# Fitting a minibinder to ribosomal protein uS8

A leucine flanked by glycines sits in a surface loop of our target, the bacterial small ribosomal subunit protein uS8. We follow an 84-residue minibinder against this surface, making each mutation on the working design, the best one so far. All structures and binding effects here are computed, not measured.

Target sequence: MPVTDSIADFITRIRNAGSAKNKTTDIPYTRVRENLSKLLLEKGYIKNYTVITSEQFPFIRVELKYMQDGQHAIKEISRVSKPGRRVYQGKDIKRYLGGLGLFILSTSKGILTDKEAREQNVGGEVLFRIY

Starting binder: MSSYKTVYRAFLKLARIYKKEGFYGRSENFEDLAEYIKGNKFSAKDYEELIKFFKKAARNFLGEDRREILRLVRELERELRRLQ

This is the structural model for those sequences.
Amino acid sequence: MPVTDSIADFITRIRNAGSAKNKTTDIPYTRVRENLSKLLLEKGYIKNYTVITSEQFPFIRVELKYMQDGQHAIKEISRVSKPGRRVYQGKDIKRYLGGLGLFILSTSKGILTDKEAREQNVGGEVLFRIY
Amino acid sequence: MSSYKTVYRAFLKLARIYKKEGFYGRSENFEDLAEYIKGNKFSAKDYEELIKFFKKAARNFLGEDRREILRLVRELERELRRLQ
């Protein structure tokens, strides 16, 4: 069956690769996935990413990050808003796990964390949560 | 009665450890949480949950980082004993 949730597929590929202790995972390219990869890198959830455009089908090579004890740096990553059931939050953005994790939102000002959205006083679609 | 000071300091120290290791998102969140809990009071049950959390966090690290987090656990345990 075709993939109907590009973000859920991205999340699943990263979670599965981390559980398998892989160094990298190759994820089919979309601009949204590149923007998510950039945010994950900036927040320290992944070690690096590279967009590979020299192939017939472009990919993002995500280099996974692990804690000192060898466990995946990402403890939980879960889809919130889904096709057929979108989840939005107004400008009063809620905290994930009392602030221990992040919500990632699609807003009029771009893809932002819950903290960034709150600071910029915008709401948006809650894409996923990460811990 | 236990004030926020021990919990505040514990989250700030944890944030510094995560930042040093490049975990910027968690570090920012722990700093925000530390500021959020200013002025709060903490019960024995709150300390029990915090101790569990910090012990779990210590498992992610080795060496001096792990020892530093375990020292924070001991500070929290001392506060718990004062409330019991």

## The binder's first and second helices

What is the expected affinity change for the Y18F variant?

Prediction: An increase. The starting binder has no reliable placement on the target, whereas this variant does. Phe18, in helix 1, makes no consistent target contact, so removing the hydroxyl may help indirectly, perhaps through the binder's own packing. Y18F enters the working design.

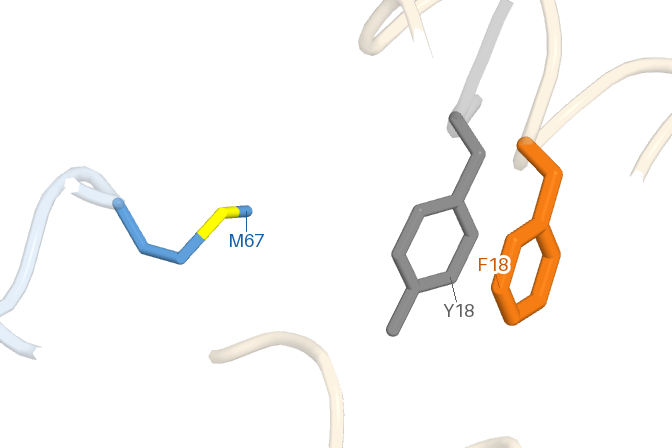
Y18F near target Met67, with the old side chain in gray, the new one in orange and the target in blue. These views use one predicted model apiece and draw its polar contacts as dashes; some don't hold up in repeat predictions, and the text doesn't count them.

True or false: E28R makes the binder weaker.

Prediction: True. In helix 2, Glu28 forms a salt bridge with target Lys43 and rests against target Lys115. Arginine probably brings repulsion from these lysines, and the complex becomes uncertain. Glu28 stays.

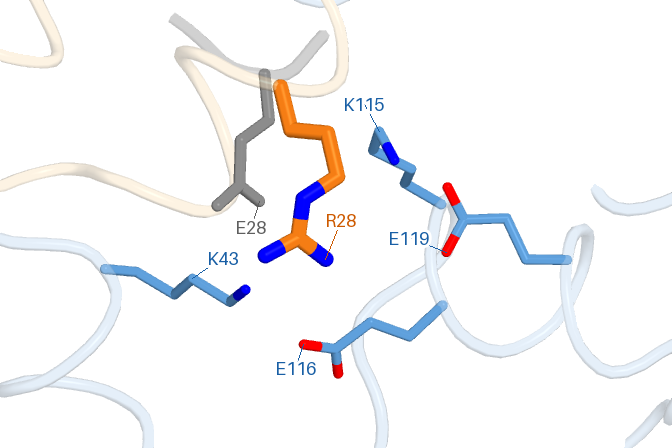
E28R laid onto the earlier pose, with target Lys43, Lys115, Glu116 and Glu119.

Does N29D tighten or loosen the modelled complex?

Prediction: It loosens it greatly. Asn29, also in helix 2, hydrogen-bonds to the backbone of target Gly99 and Gly101. Aspartate has nearly the same shape but gives no dependable pose, suggesting that negative charge is unwelcome against this loop. The mutation is dropped.

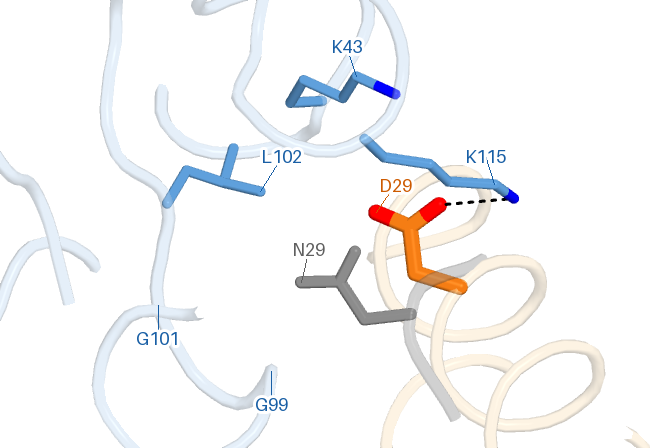
N29D with target Gly99, Gly101 and Leu102.

## Helix 3 and the loop beyond it

Gain, loss or no change from F53W?

Prediction: No change. Phe53 in helix 3 lies against target Gly98 and Leu100. Tryptophan keeps those contacts and adds hydrogen bonding to the target backbone at Leu97 and Gly98, which may only repay the cost of displacing water. Like every neutral mutation here, it is left behind.

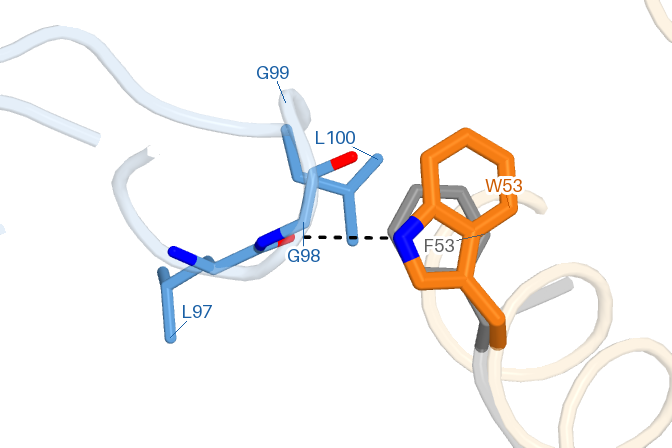
F53W beside target Leu97 through Leu100.

Is the L62S variant likely to gain or lose affinity?

Prediction: Likely neither. The binder's loop residue Leu62 leans on target Asp69, which serine only grazes. Binder Asn29 also loses its hydrogen bond to target Gly101, at no evident cost.

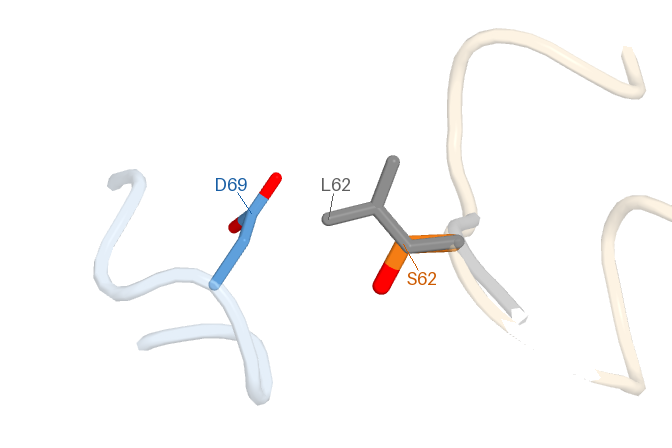
L62S with target Asp69.

## Along helices 2 and 3

If the working design acquires E28Q, which way does binding move?

Prediction: Downward, most likely. Glutamine matches glutamate in size but cannot form the salt bridge to target Lys43, and the binder has no clear placement. Charge itself seems to matter, so Glu28 remains.

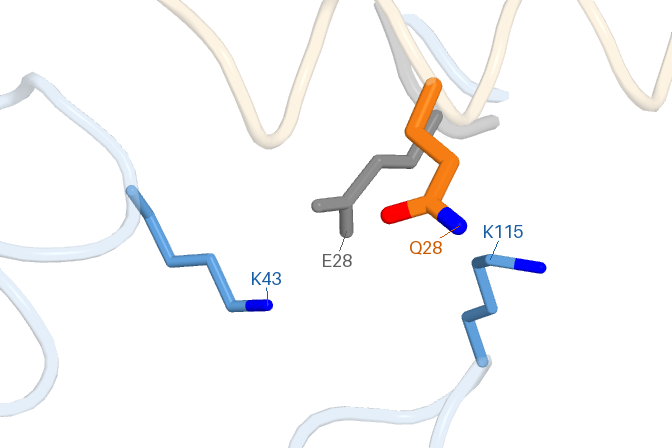
E28Q with target Lys43 and Lys115.

What affinity change is expected from R59K?

Prediction: None to speak of. Arginine and lysine at this helix 3 position both just brush target Lys75, so there is little interaction to alter.

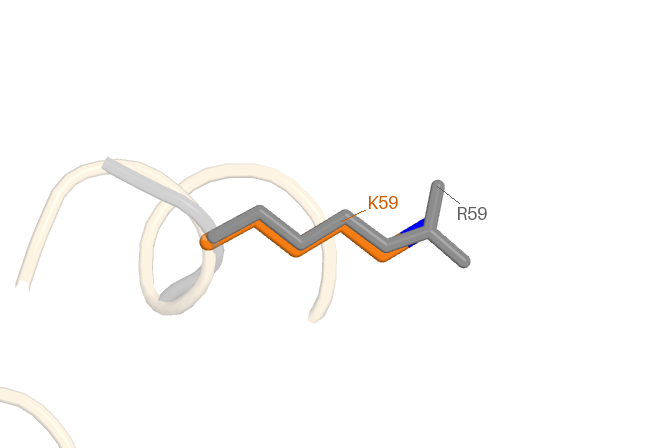
R59K, with no target residue close enough to draw.

True or false: F30L weakens binding.

Prediction: False; binding barely shifts. Phe30 in helix 2 touches target Gly99 and Leu100, while leucine has no lasting target contact. Other binder residues may compensate: Phe18 and Ala57 now meet target Leu100, and Asn60 replaces Lys56 against target Tyr131.

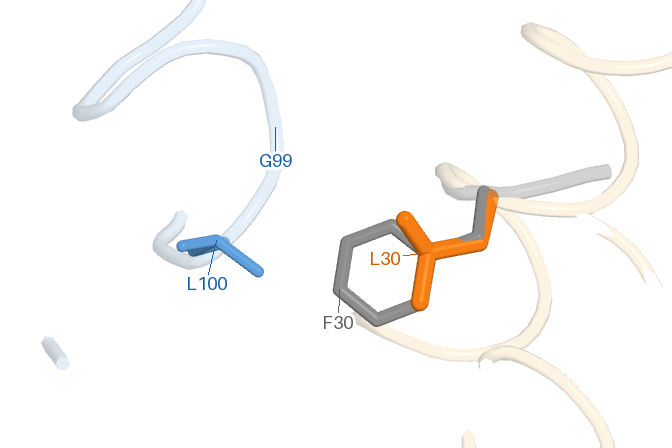
F30L with target Gly99 and Leu100.

In the model, does E28K tighten or loosen the complex?

Prediction: It loosens it greatly. The salt-bridge partner of target Lys43 becomes another lysine, and no convincing pose remains. Together with the arginine and glutamine variants, this points to a need for negative charge beside target Lys43 and Lys115. Glu28 is retained.

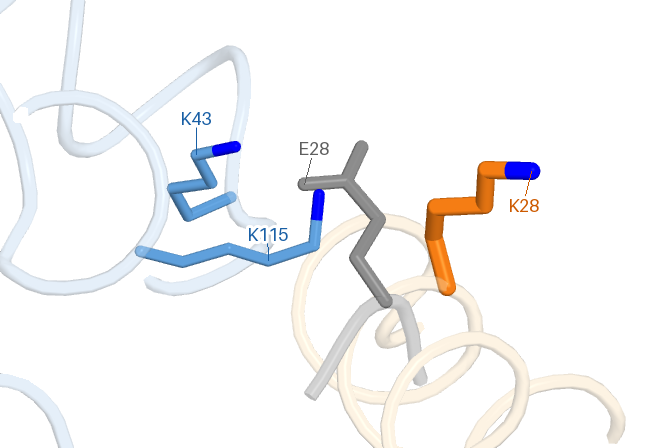
E28K with target Lys43 and Lys115.

Gain, loss or no change from F30Y?

Prediction: No change. Tyrosine keeps the contact with target Leu100 but not Gly99. Shifts elsewhere may cancel out: binder Glu21 and Arg26 gain hydrogen bonds to target Gln68 and Ala73, respectively, while binder Asp32 loses its salt bridge to target Arg95.

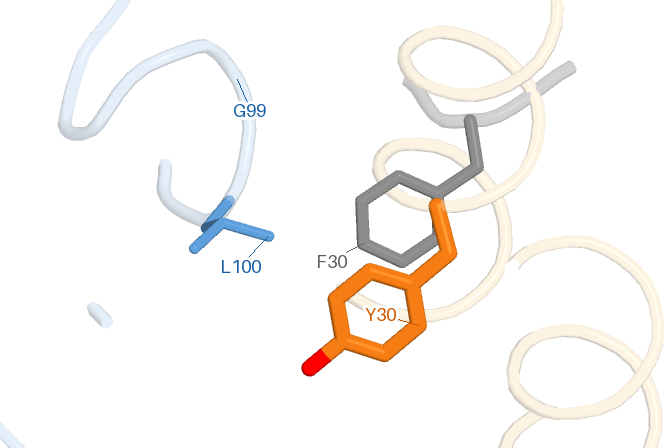
F30Y with target Gly99 and Leu100.

Is N29E likely to gain or lose affinity?

Prediction: Likely to lose it. Asparagine's hold on the target's glycine-rich loop gives way to an uncertain pose. Glutamate does less harm than aspartate, perhaps because its longer chain can move the charge away from the backbone, but it too is discarded.

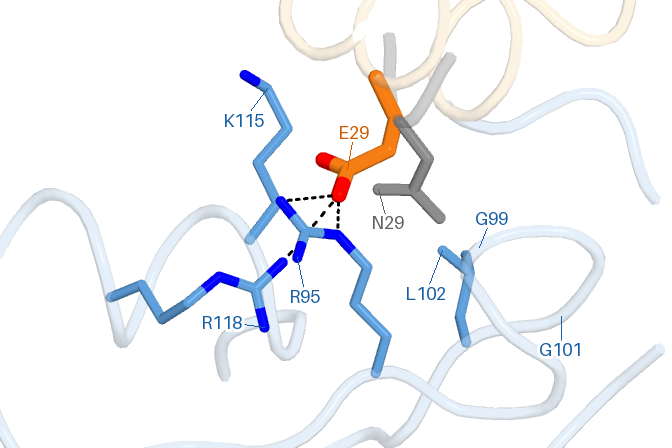
N29E with target Arg95, Gly99, Gly101 and Leu102.

Suppose the working design takes on K56R: where does binding go?

Prediction: Probably nowhere. Lys56 in helix 3 lies along target Leu100 and Tyr131, and arginine lies along Leu97 and Leu100. Both side chains have a nonpolar stem, which seems to serve equally well in either arrangement.

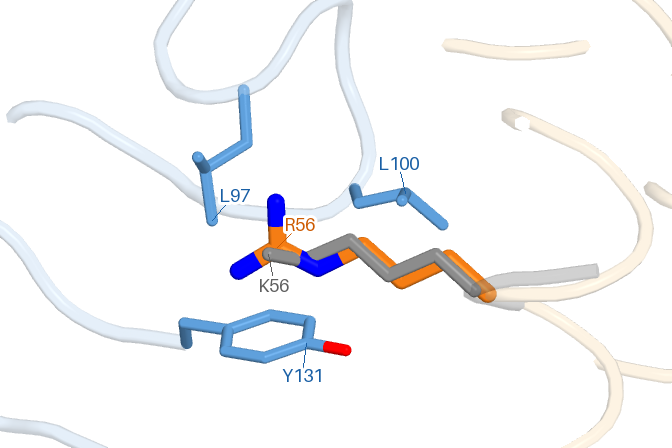
K56R with target Leu97, Leu100 and Tyr131.

## The turn into helix 2

What is the expected affinity change for G25F?

Prediction: A decrease. Gly25 in helix 2 makes a backbone-to-backbone hydrogen bond with target Lys43. Such a close approach probably leaves no room for a ring, and the variant lacks a reliable pose. Glycine stays.

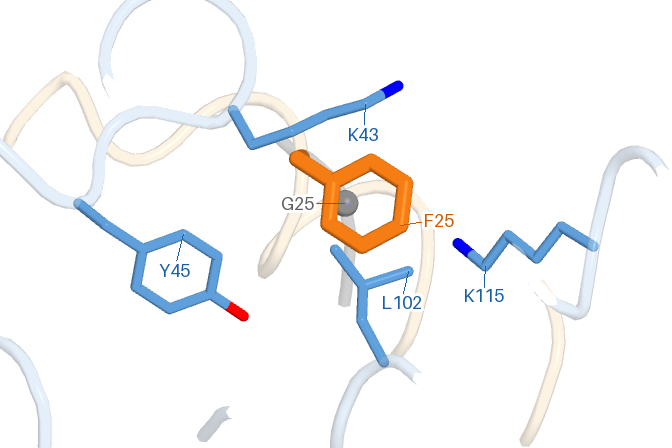
G25F with target Lys43, Tyr45, Leu102 and Lys115.

True or false: G22Y makes a weaker binder.

Prediction: False; binding is about the same. This loop position hydrogen-bonds to target Lys65 through its backbone, and tyrosine preserves that bond while nearby contacts reshuffle. Unlike position 25, it appears to have room for a large side chain.

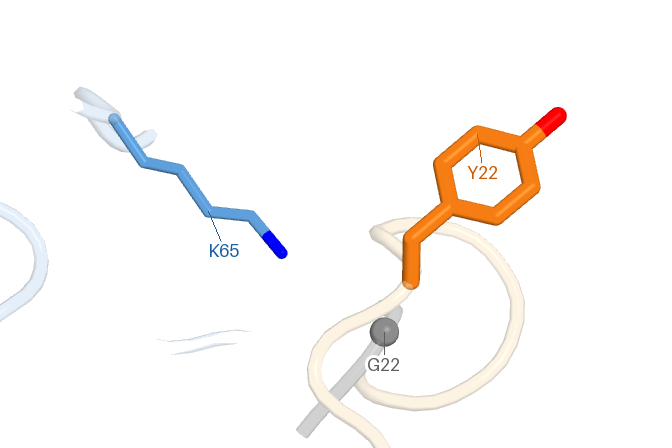
G22Y with target Lys65.

## Around the target's glycine-rich loop

Does F53L tighten or loosen the computed complex?

Prediction: It tightens it greatly. Leu53 meets the same target residues as phenylalanine, Gly98 and Leu100, so its own contacts do not explain the gain. Elsewhere, binder Phe18 reaches target Leu100 and binder Lys56 reaches target Leu97, although binder Glu28 nears the like-charged target Glu116. Leucine may let the helices settle better than either aromatic side chain does. F53L joins the working design.

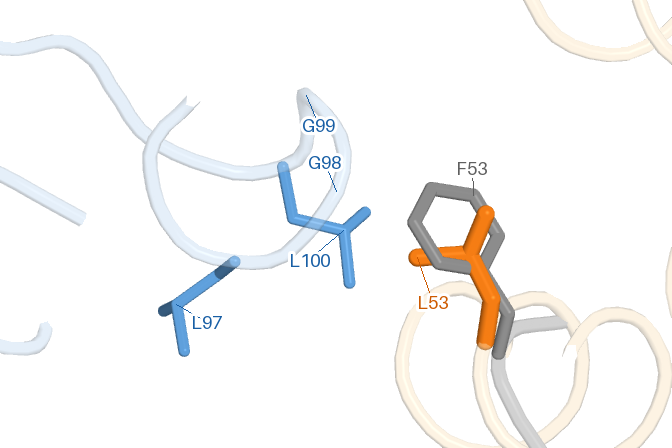
F53L beside target Leu97 through Leu100.

Gain, loss or no change from D32P?

Prediction: A large loss. Asp32 in helix 2 forms salt bridges with target Arg95 and Arg118 and presses against Lys115, whereas proline merely skims Lys115. Proline also lacks the backbone NH that a helix uses, so lost charge and helix strain may both contribute. Asp32 is kept.

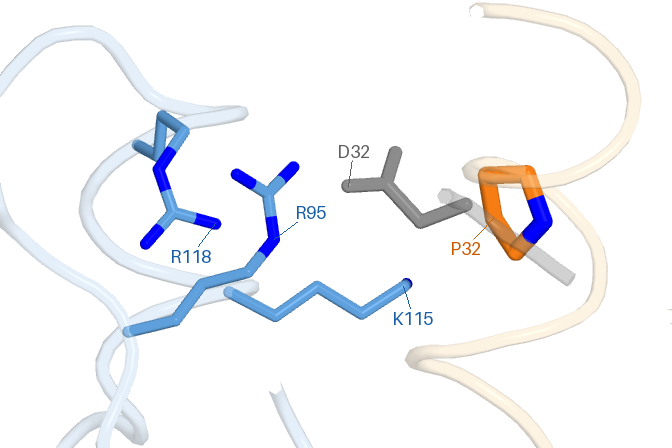
D32P with target Arg95, Lys115 and Arg118.

Is the N29M variant likely to gain or lose affinity?

Prediction: Likely to gain. Methionine trades asparagine's hydrogen bonds for packing against target Leu100, Gly101 and Tyr131. The pose shifts: binder Glu21 exchanges target Lys65 for Gln68, binder Arg26 leaves target Tyr45 for Ala73 and Tyr131, and binder Phe18 leaves target Leu100. The old hydrogen bonds thus appear dispensable at a spot that seems to prefer nonpolar surface to negative charge. N29M is carried forward.

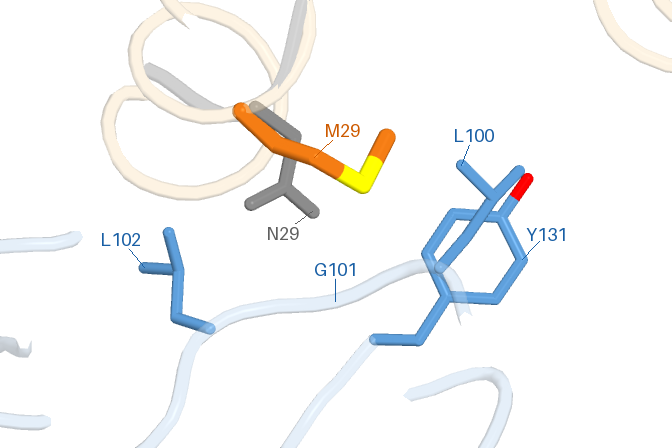
N29M, with the old binder laid onto the new pose, beside target Leu100, Gly101, Leu102 and Tyr131.

## The binder's loop and N-terminus

If the working design acquires L62H, which way does binding move?

Prediction: It probably stays flat. Leucine and histidine both touch target Gln68 and hydrogen-bond to it through their own backbone. Histidine adds a bond to the Gln68 backbone, but competition from water may make that worth little.

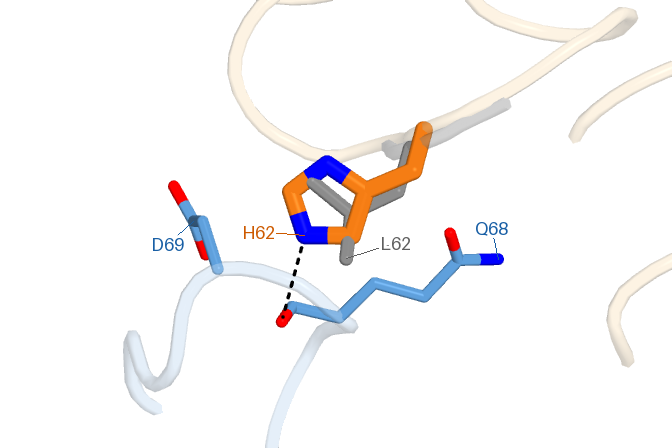
L62H with target Gln68 and Asp69.

What affinity change is expected from M1Q?

Prediction: None to speak of. Neither methionine nor glutamine at the binder's N-terminus stays in contact with the target.

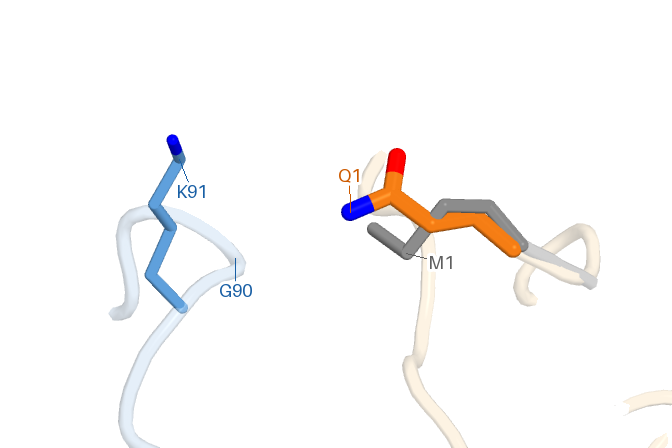
M1Q with target Gly90 and Lys91.

## The whole interface

The best design carries Y18F, N29M and F53L. It is predicted to bind far better than the starting binder, with a confidently modelled interface.

Final binder: MSSYKTVYRAFLKLARIFKKEGFYGRSEMFEDLAEYIKGNKFSAKDYEELIKLFKKAARNFLGEDRREILRLVRELERELRRLQ

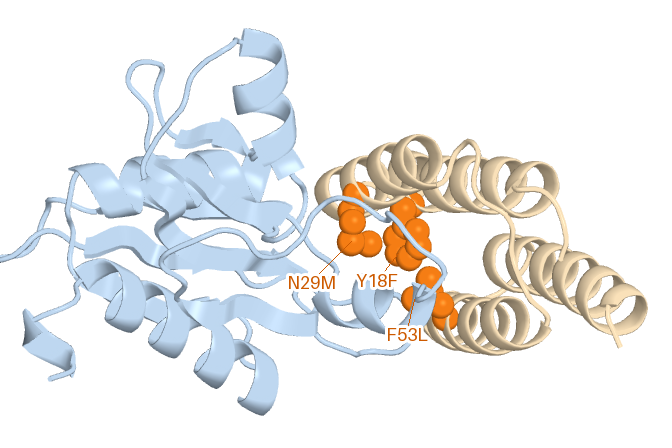
The final complex, with the target in pale blue, the binder in pale orange and the mutated side chains as orange spheres.

What does this target want from a binder? The predictions favor acidic side chains on helix 2, with Glu28 paired to target Lys43 and Asp32 to target Arg118. They favor glycine at binder position 25, where the backbones meet, and nonpolar, nonaromatic side chains around target Leu100: methionine at 29 and leucine at 53. Phenylalanine is preferred to tyrosine at 18, though it has no steady target contact in the final complex.

Around this core, binder Phe23 rests on target Met67, binder Leu33 and Tyr36 cover target Tyr96, and binder Asn60 hydrogen-bonds to target Gln68 and Asp69. No variant tests these positions.

The predictions argue against removing or reversing the charge at binder position 28, and against an acid at 29, bulk at 25 or proline at 32. They give no reward for the extra hydrogen bonds tried at 53 and 62.